Walking an antibody across the surface of a PqqD family chaperone

The target is an HPr-rel-A system PqqD family peptide chaperone from an unclassified member of the Comamonadaceae; the sequence shown may be only one domain of it. The binder is an antibody Fv, a heavy-chain variable domain (HC) paired with a light-chain variable domain (LC). All structures and binding effects described here are computed, and however plausible they look, none has been measured. Antibody residues are numbered sequentially along each chain, not by an antibody scheme.

Target sequence: MTVLAELRYRVRPVCRLQWEFWNDEYVVFEEASGQTHQLDPLHAFVLQLLSEEAQTSSAVLQAVSEPQFAPDVLHLKAQLKTIFTEFEAAGLLESVAP
Starting design: VH: EVQLVESGAEVKKPGASVKVSCKASGYTFILDDIHWVRQAPGQRLEWMGWILAFQGEAKYSQKFQDRVTITRDTSASTAYMELSSLRSEDTAIYYCARYRPVPSRDPDDSRIRYKPYWGQGTLVTVSS VL: QSALTQPASVSGSPGQSITISCTGTSSDIGDYSYVSWFQQHPGKAPKLMLYDVIKADSGVSSRFSGSKSGNTASLTISGLQAEDEADYYCSSLTSNGYVVFGGGTKLTVL

Predicted structure:
């Protein structure tokens, strides 16, 4: 039986990140490209999570969707889609085959 | 590895407040869910509440919700628990515990799994 | 207030296996809860032994194993040693984000 697993994503191993926090946002410097990214807390959470281990978008959504905080799941899902697209376009993410 | 270092022991009088700090290392603090747990002498562990570090929202156990405030300072990588209107039965060791997301290694399980780590504890003594 | 039920004490001889149970309601221990086990020696902070029911923390001996069936989680210590004498607590991170603890089990090594 073949079951197609959801794609997992991670920060590309060649990306070495240096983090600073100020003004309620994060600034991350990516050493190989020399690029600097200014990230709000949600972007920073997602990038740091994906730098530690490859994750599906569903797993990331679950990690940010704590039921006790009554999150707007549809809004979060849309935000995460945008965040993944932005990180892919910046060359920070790679997909990992199942 | 991130470590949790709590503030030092405190002696308080009934009716006062105490604020215990819990400092984590580095910018990875935002991945932490910080929980506060206490243990009075000879008693079981009691959960007091938690805070989502990246959002700053806190939730409390029903027992403590009227007297406890949990906050964090992201730039200091520090969480705080303040307990007000202290009584002698609040004498206890207060622990912070963080959760670190632990990705599943099973490709068929996409859930994030949480792994707790504990601070060394802060003794708060309430005496008249 | 919700609490997990553990036996107050268990005992065993060196080399034996012992099991400590931890029972809760279906909301406290179920499909979407994460059970952890902590060891606590006198005067020390609790030390994580197992998380997510079966997973050993780094450096924890393979003599410590866990399981869950229904609303009961179990910690088994095989090859019992004198240094295993301690208090053992189960906890569950429930699907609602709350943490519940058992009352603790005192393990005596005879």
């Amino acid at each position: 039986m073949t079951v197609l697993a959801e794609l997992r994503y991670r920060v590309r191993p060649v990306c070495r990140l240096q983090w600073e926090f100020w003004n309620d946002e994060y600034v991350v410097f990516e050493e190989a490209s020399g690029q600097t990214h200014q990230l709000d807390p949600l972007h920073a959470f997602v990038l740091q999570l994906l730098s530690e281990e490859a994750q599906t978008s569903s797993a990331v959504l679950q990690a940010v969707s704590e039921p006790q905080f009554a999150p707007d799941v549809l809004h979060l899902k849309a935000q995460l889609k945008t965040i993944f697209t932005e990180f892919e376009a910046a060359g920070l993410l790679e997909s990992v085959a199942p | 590895e991130v470590q949790l270092v709590e503030s030092g022991a405190e002696v308080k009088k009934p009716g006062a407040s105490v604020k215990v700090s819990c400092k984590a290392s580095g910018y990875t603090f935002i991945l932490d869910d910080i929980h506060w747990v206490r243990q009075a002498p000879g008693q079981r562990l009691e959960w007091m509440g938690w805070i989502l570090a990246f959002q700053g929202e806190a939730k409390y156990s029903q027992k403590f919700q009227d007297r406890v405030t949990i906050t964090r300072d992201t730039s200091a990588s520090t969480a705080y628990m303040e307990l007000s209107s202290l009584r002698s039965e609040d004498t206890a060791i207060y622990y912070c515990a963080r959760y670190r997301p632990v990705p599943s290694r099973d490709p068929d399980d996409s859930r994030i799994r949480y792994k707790p780590y504990w601070g060394q504890g802060t003794l708060v003594t309430v005496s008249s | 207030q919700s609490a997990l039920t553990q036996p107050a004490s268990v005992s065993g001889s060196p080399g034996q296996s012992i099991t400590i149970s931890c029972t809760g309601t279906s909301s406290d221990i179920g499909d979407y809860s994460y059970v952890s086990w902590f060891q606590q020696h006198p005067g020390k902070a609790p030390k994580l032994m197992l998380y997510d029911v079966i997973k050993a923390d780094s450096g924890v001996s393979s003599r410590f194993s866990g399981s869950k069936s229904g609303n009961t989680a179990s910690l088994t210590i095989s090859g019992l040693q004198a240094e295993d004498e301690a208090d053992y607590y189960c906890s569950s991170l429930t699907s609602n984000g709350y943490v519940v603890f058992g009352g603790g089990t005192k393990l005596t090594v005879l």

The starting design is modelled sitting mainly on its heavy chain. In CDR-H1, HC Ile30 and Leu31 lie against a greasy helical patch of the target that includes Ala44, Phe45 and Leu49, while HC Asp33 sits near target Glu66, which is also negative. In CDR-H2, HC Trp50, Leu52 and Lys59 cover target Gln68 and Phe69, and HC Phe54 meets target Phe45. The long CDR-H3 reaches across the helices, with a salt bridge from HC Arg100 to target Glu52. The light chain adds a little through CDR-L3, where Gly97 and Tyr98 meet target Gln68. This design is the first parent sequence.

The first mutant carries HC L31K/L52I/I112P. Leu31 touches target Phe45, Gln48, Leu49 and Glu52; Leu52 touches Glu66 and Phe69; Ile112, in CDR-H3, nestles among Leu49, Gln55, Ala59 and Ala63. The triple mutant is expected to be a weaker binder, so the parent sequence stays. Its modelled placement is too uncertain to read new contacts from. Putting a charged lysine where a greasy leucine met Phe45 and Leu49 may contribute, but the three mutations cannot be separated.

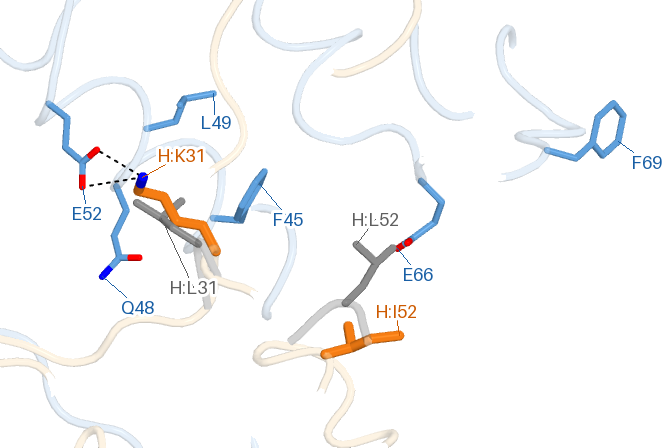
Close-up of HC L31K and L52I, with the old side chains in gray, the new ones in orange and target residues such as Phe45, Leu49, Glu52 and Phe69 in blue. These views use one predicted model apiece and draw its polar contacts as dashes; the text goes by what most predictions agree on, which may be fewer bonds.

The next mutant combines HC D33N/L52P/F54Y. In the parent sequence, Asp33 lies near target Glu66, Leu52 rests on Glu66 and Phe69, and Phe54 meets Phe45. The mutant is predicted to bind far better and becomes the new parent sequence. Tyr54 now reaches Pro41, Leu42, Phe45 and Pro67 and hydrogen-bonds to Gln68; Pro52 touches Pro67, and Asn33 only grazes it. Removing a negative charge near Glu66 and adding a polar group to the ring at position 54 are both plausible helps, though neither can be credited alone.

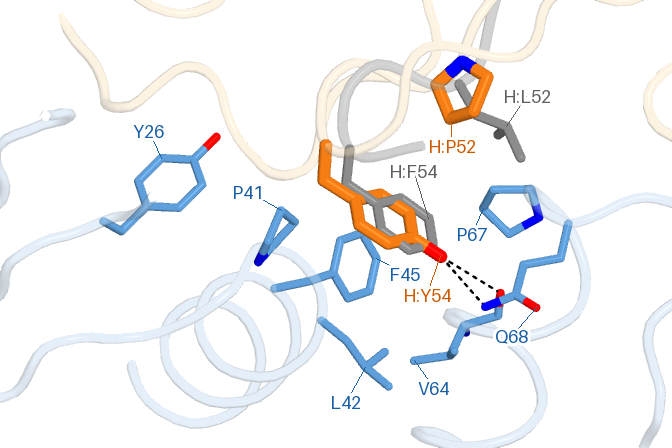
Close-up of HC F54Y and L52P, with target residues including Pro41, Leu42, Phe45, Pro67 and Gln68.

Now come HC T28S/S110N and LC I54S. HC Thr28, in CDR-H1, touches target Trp19; HC Ser110, in CDR-H3, has only slight contact with Arg8, Thr56 and Ala59; LC Ile54, in CDR-L2, has no lasting contact. Together these mutations are computed to be favorable, and all three are carried forward. Asn110 hydrogen-bonds to target Glu6 and Arg8 and rests on Thr56, while Ser28 shifts to Gln48. The larger polar side chain at position 110 is a likely contributor, but not an isolated one.

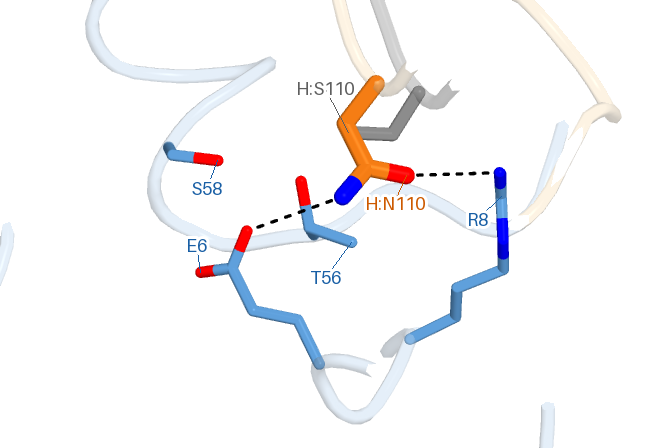
Close-up of HC S110N, with target residues Glu6, Arg8, Thr56 and Ser58.

HC L31A/N110S is next, together with LC N96D. Leu31 still covers target Phe45, Gln48, Leu49 and Glu52, Asn110 holds the polar contacts just described, and LC Asn96, in CDR-L3, skims Pro67. This mutant is expected to be a much weaker binder, and the parent sequence is kept. No reliable placement is available to show new contacts. Alanine offers far less greasy surface than leucine, and serine is shorter than asparagine, so either loss could matter.

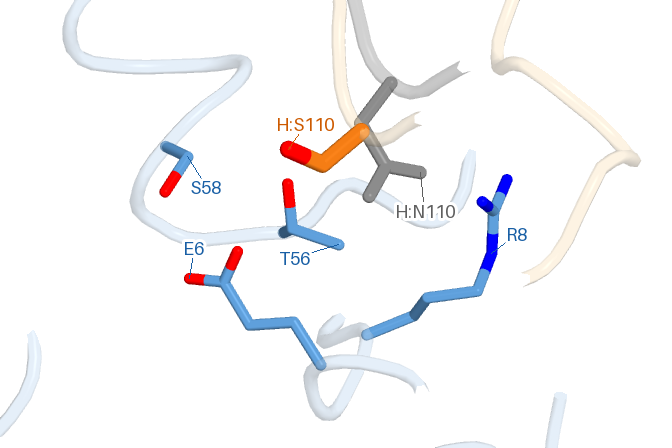
Close-up of HC N110S, with target residues Glu6, Arg8, Thr56 and Ser58.

The following mutant has HC P103F/I112L and LC S54R. HC Pro103 rests on target Glu53 and Gln55; HC Ile112 touches Ala59 and Ala63, and its backbone hydrogen-bonds to Gln62; LC Ser54 touches nothing steadily. Predicted affinity is essentially unchanged, and the mutations are not kept. Phe103 adds contact with Leu49, but Leu112 keeps only Ala63, and LC Arg54 still finds no partner. Gains and losses may roughly cancel.

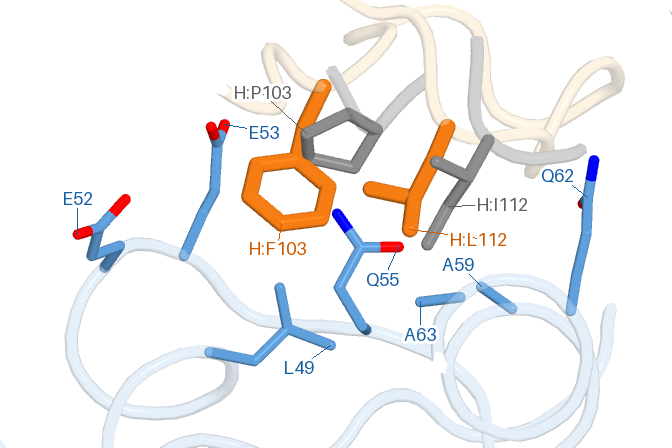
Close-up of HC I112L and P103F, with target residues including Leu49, Glu53, Gln55, Gln62 and Ala63.

HC D108Y is a single mutation in CDR-H3, at a residue with no lasting target contact. It is computed to be neutral, and the parent sequence stands. Tyr108 gains no steady contact either, which suggests that this side chain lies outside the working interface.

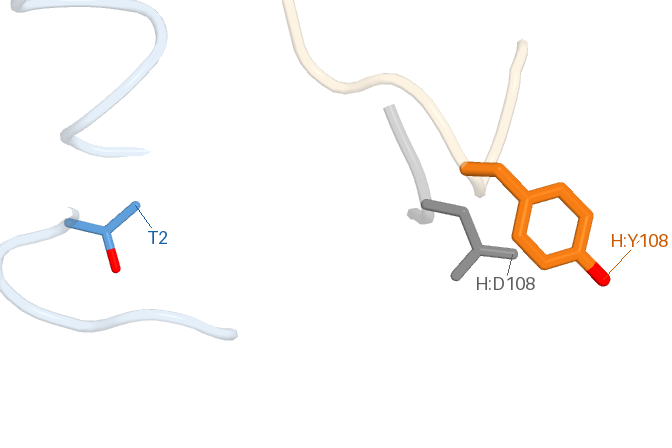
Close-up of HC D108Y, with target residue Thr2 nearby.

At the same position, HC D108S replaces the charged side chain with a small polar one. Again no real change in affinity is expected, and Asp108 remains. Ser108 merely grazes target Val3, in keeping with a position that has little hold on the target.

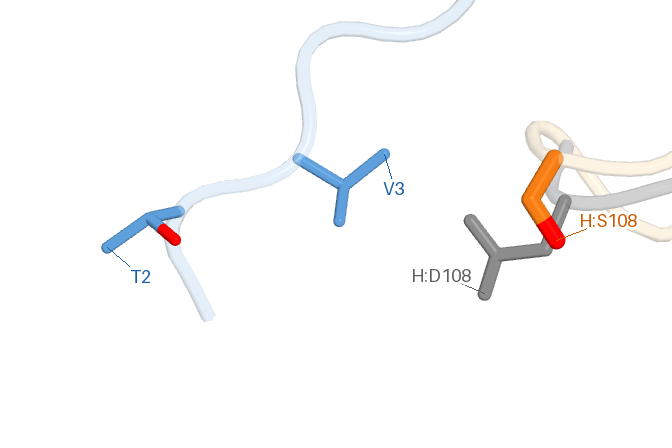
Close-up of HC D108S, with target residues Thr2 and Val3.

HC Y27F/I30F/Y114F places three phenylalanines. Tyr27 has no steady contact; Ile30 lies against target Trp19, Tyr26 and Gln48; Tyr114, in CDR-H3, hydrogen-bonds to Glu66 and to the backbone of Ala63. The mutant is predicted to bind worse and is dropped. Phe30 actually touches more of the target, adding Phe21, Ala44 and Phe45, whereas Phe114 keeps contact with Glu66 but no hydrogen bond. Losing that polar group may outweigh the extra greasy contact.

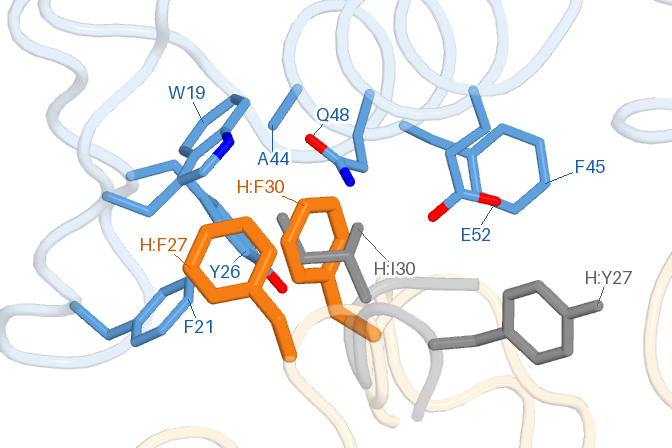
Close-up of HC I30F and Y27F, with target residues including Trp19, Phe21, Tyr26 and Phe45.

HC I30R changes Ile30 alone, the residue resting on target Trp19, Tyr26 and Gln48. This mutation is expected to reduce affinity greatly, so Ile30 stays. The mutant has no dependable placement from which to read contacts. A likely reason is that a charged side chain is poorly suited to so greasy a neighborhood.

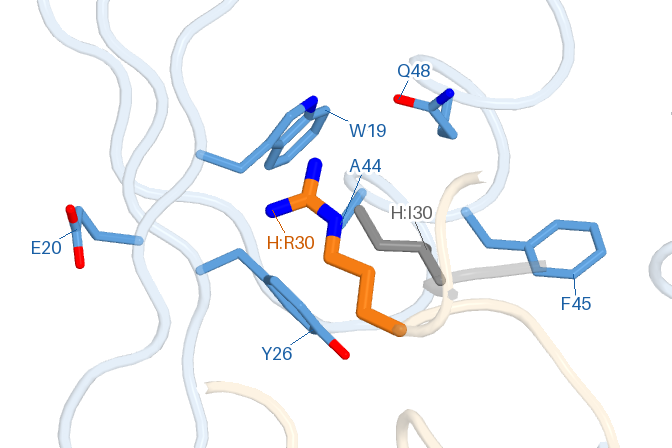
Close-up of HC I30R, laid onto the earlier design's pose, with target residues including Trp19, Tyr26, Ala44 and Phe45.

The next mutant joins HC S28D/I112V to LC N96S. HC Ser28 touches target Gln48, HC Ile112 meets Ala59 and Ala63, and LC Asn96 brushes Pro67. The combination is computed to be unfavorable, leaving the parent sequence in place. Val112 keeps its neighbors and adds Gln62, and LC Ser96 loses its slight contact. Asp28 comes close to Glu52, so repulsion between like charges is a reasonable suspect.

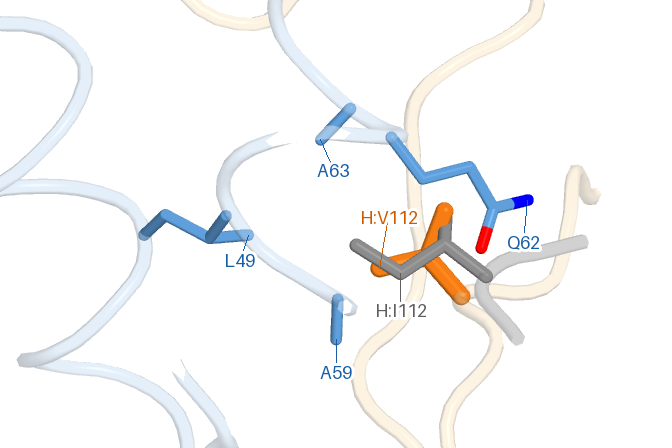
Close-up of HC I112V, with target residues Leu49, Ala59, Gln62 and Ala63.

HC I30L comes with LC S95K/G97D. HC Ile30 has the contacts already described; in CDR-L3, LC Ser95 has none that last and LC Gly97 just grazes target Pro67. The mutant is predicted to bind far worse and is not adopted. Leu30 gains Ala44 and Phe45 but loses Trp19, while neither new LC side chain makes steady contact. These contacts do not account for so large a drop.

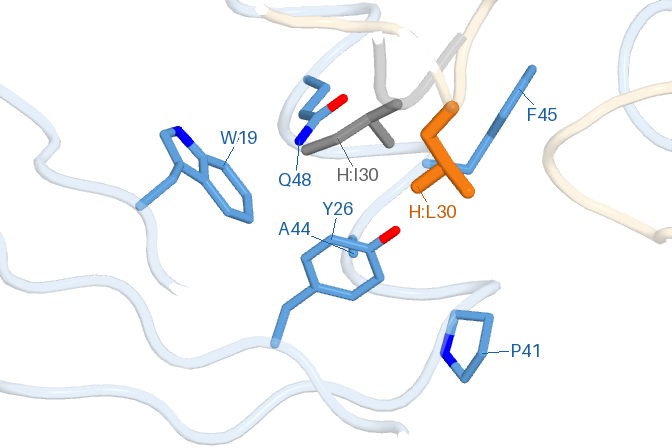
Close-up of HC I30L, with target residues including Trp19, Tyr26, Pro41 and Phe45.

HC I30T again changes Ile30 on its own, against target Trp19, Tyr26 and Gln48. The mutant is expected to be a weaker binder, and isoleucine is retained. Thr30 hydrogen-bonds to Tyr26 and touches Phe45, but contact with Trp19 and Gln48 is gone. The smaller, more polar side chain probably gives up more greasy contact than its hydrogen bond repays.

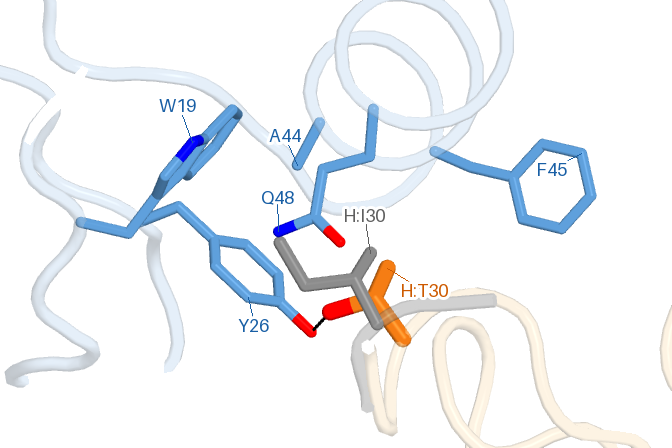
Close-up of HC I30T, with target residues Trp19, Tyr26, Ala44, Phe45 and Gln48.

HC P52R is a single mutation in CDR-H2, where Pro52 has only glancing contact with target Gln68. It is expected to enhance affinity, and Arg52 joins the parent sequence. Arg52 lies along Phe69, and neighboring HC Trp50 now touches Glu66 and hydrogen-bonds to Gln68. In exchange, HC Arg105 loses a salt bridge with Glu53. A positive charge in the neighborhood of Glu66 may help, although no direct salt bridge appears.

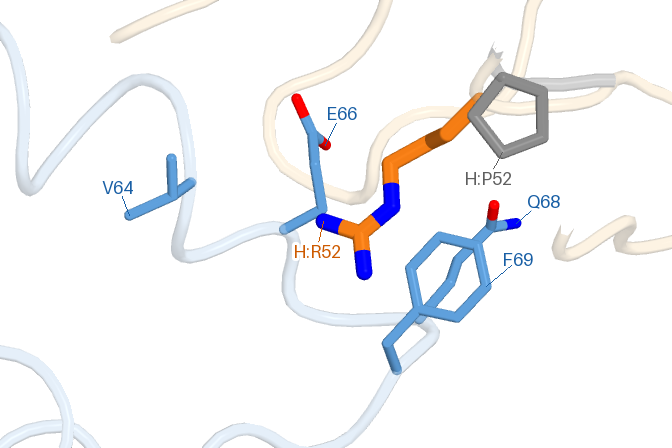
Close-up of HC P52R, with target residues Val64, Glu66, Gln68 and Phe69.

HC Y114N removes the CDR-H3 tyrosine, which in this parent sequence has only light contact with target Ala63 and Glu66. The mutation is computed to be unfavorable, and Tyr114 stays. Asn114 makes no steady contact, and HC Pro101 also loses Leu49. The smaller side chain, lacking an aromatic ring, probably leaves this spot poorly filled.

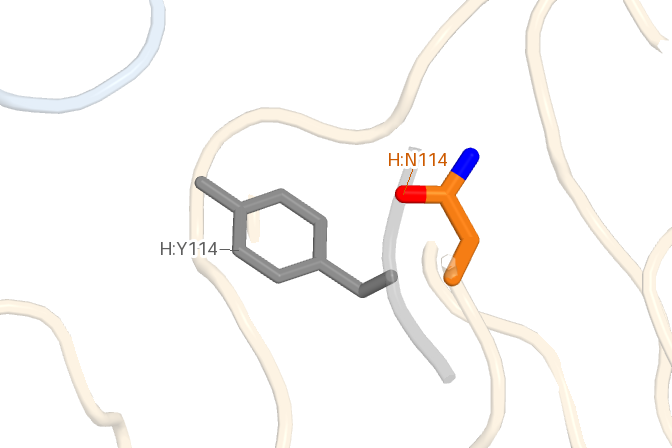
Close-up of HC Y114N, with the old binder laid onto the new pose and no target residue close enough to be drawn.

HC Y54I/Q55G/I112V follows. Tyr54 covers target Pro41, Leu42 and Phe45, and its backbone hydrogen-bonds to Tyr26; Gln55 skims Pro41; Ile112 touches Ala59, with a backbone hydrogen bond to Gln62. This triple mutant is predicted to bind worse, so nothing changes in the parent sequence. Ile54 loses Leu42 and the backbone bond, Gly55 touches nothing, and Val112 holds its place. Loss of the aromatic ring at position 54 is a plausible cause, not a proven one.

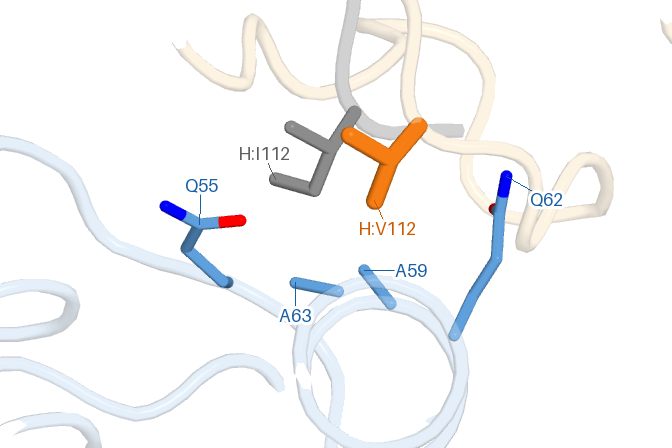
Close-up of HC I112V, with target residues Gln55, Ala59, Gln62 and Ala63.

Then HC S28A/P103E is paired with LC S95G. HC Ser28 touches target Gln48, HC Pro103 rests on Glu53, and LC Ser95 grazes Pro67. Together they are expected to reduce affinity, and none is carried forward. Ala28 and LC Gly95 keep the old contacts. Glu103 forms a salt bridge with Arg8 but also sits near Glu53, whose like charge may offset the benefit.

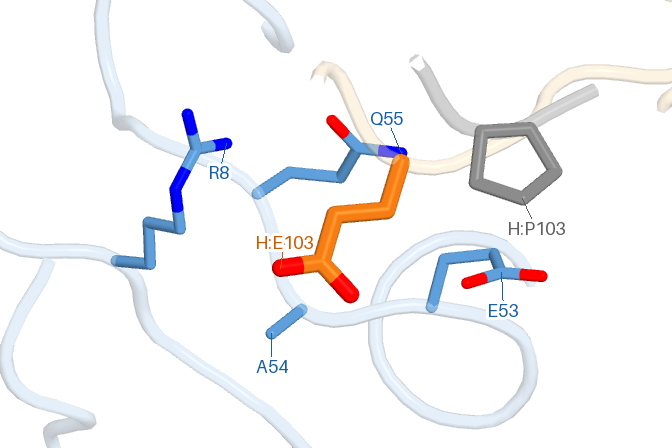
Close-up of HC P103E, with target residues Arg8, Glu53, Ala54 and Gln55.

The last mutant has HC S28D/R52L and LC N96S. HC Ser28 touches target Gln48, HC Arg52 lies along Phe69, and LC Asn96 grazes Pro67 and Gln68. It is predicted to be a far weaker binder, and the parent sequence survives. Leu52 touches both Glu66 and Phe69, and the backbone of LC Ser96 hydrogen-bonds to Gln68, so contact alone does not explain the result. Losing a positive charge near Glu66 while placing a negative one near Glu52 may do so, but the two effects are not separated.

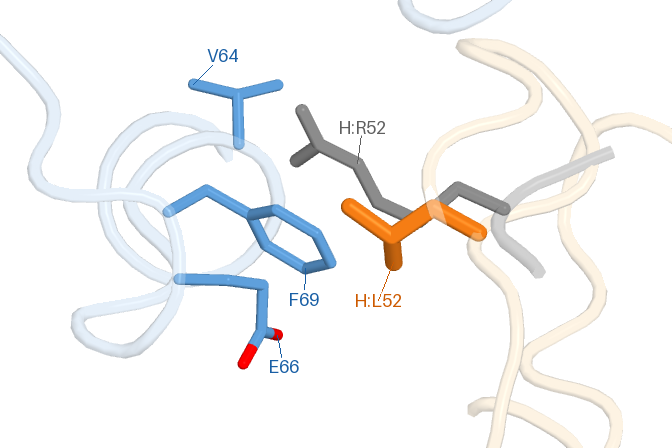
Close-up of HC R52L, with target residues Val64, Glu66 and Phe69.

The best design overall is therefore the P52R mutant. It differs from the start by HC T28S, D33N, L52R, F54Y and S110N and LC I54S, and is predicted to bind far better than the starting design.

Final design: VH: EVQLVESGAEVKKPGASVKVSCKASGYSFILDNIHWVRQAPGQRLEWMGWIRAYQGEAKYSQKFQDRVTITRDTSASTAYMELSSLRSEDTAIYYCARYRPVPSRDPDDNRIRYKPYWGQGTLVTVSS VL: QSALTQPASVSGSPGQSITISCTGTSSDIGDYSYVSWFQQHPGKAPKLMLYDVSKADSGVSSRFSGSKSGNTASLTISGLQAEDEADYYCSSLTSNGYVVFGGGTKLTVL

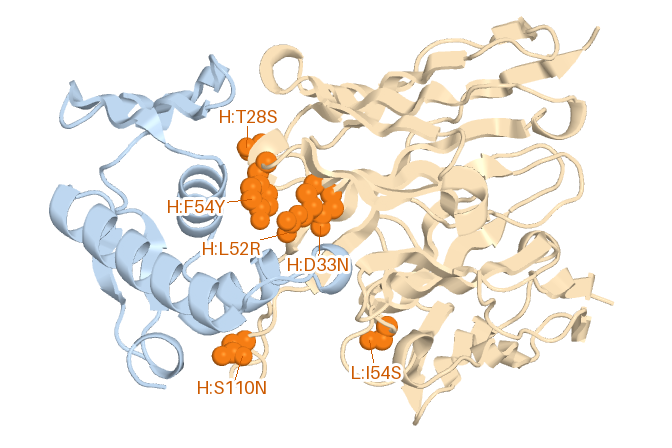
The whole final complex, with the target in pale blue, the binder in pale orange and the side chains that differ from the start as orange spheres.

What does this target want from a binder? The predictions favor a heavy chain that covers its greasy surface and respects its acidic rim. HC position 30, facing target Trp19, Tyr26 and Phe45, favors isoleucine: arginine and threonine each do worse alone, and leucine and phenylalanine appear only in poorer combinations. HC Leu31, beside Phe45 and Leu49, also looks worth keeping, though its replacements never came alone. At HC position 54, tyrosine suits Pro41, Leu42 and Phe45, again judging from combinations.

Near Glu66 and Phe69, arginine at HC position 52 is favored over proline by a direct comparison. HC Tyr114 is likewise favored over asparagine, and its hydroxyl may matter too. Asparagine at HC position 110 offers useful polar contact near Thr56 and Ser58, with its credit still shared. HC position 108 appears free to vary.

What to avoid, on these predictions, is charge or lost bulk in the greasy patch, and new negative charge near target Glu52, Glu53 or Glu66. The aspartates at HC position 28 and the glutamate at HC position 103 fit that caution, but each came with other mutations. The light chain contributes little steady contact in the final model, and its mutations were never isolated, so it supports no firm rule.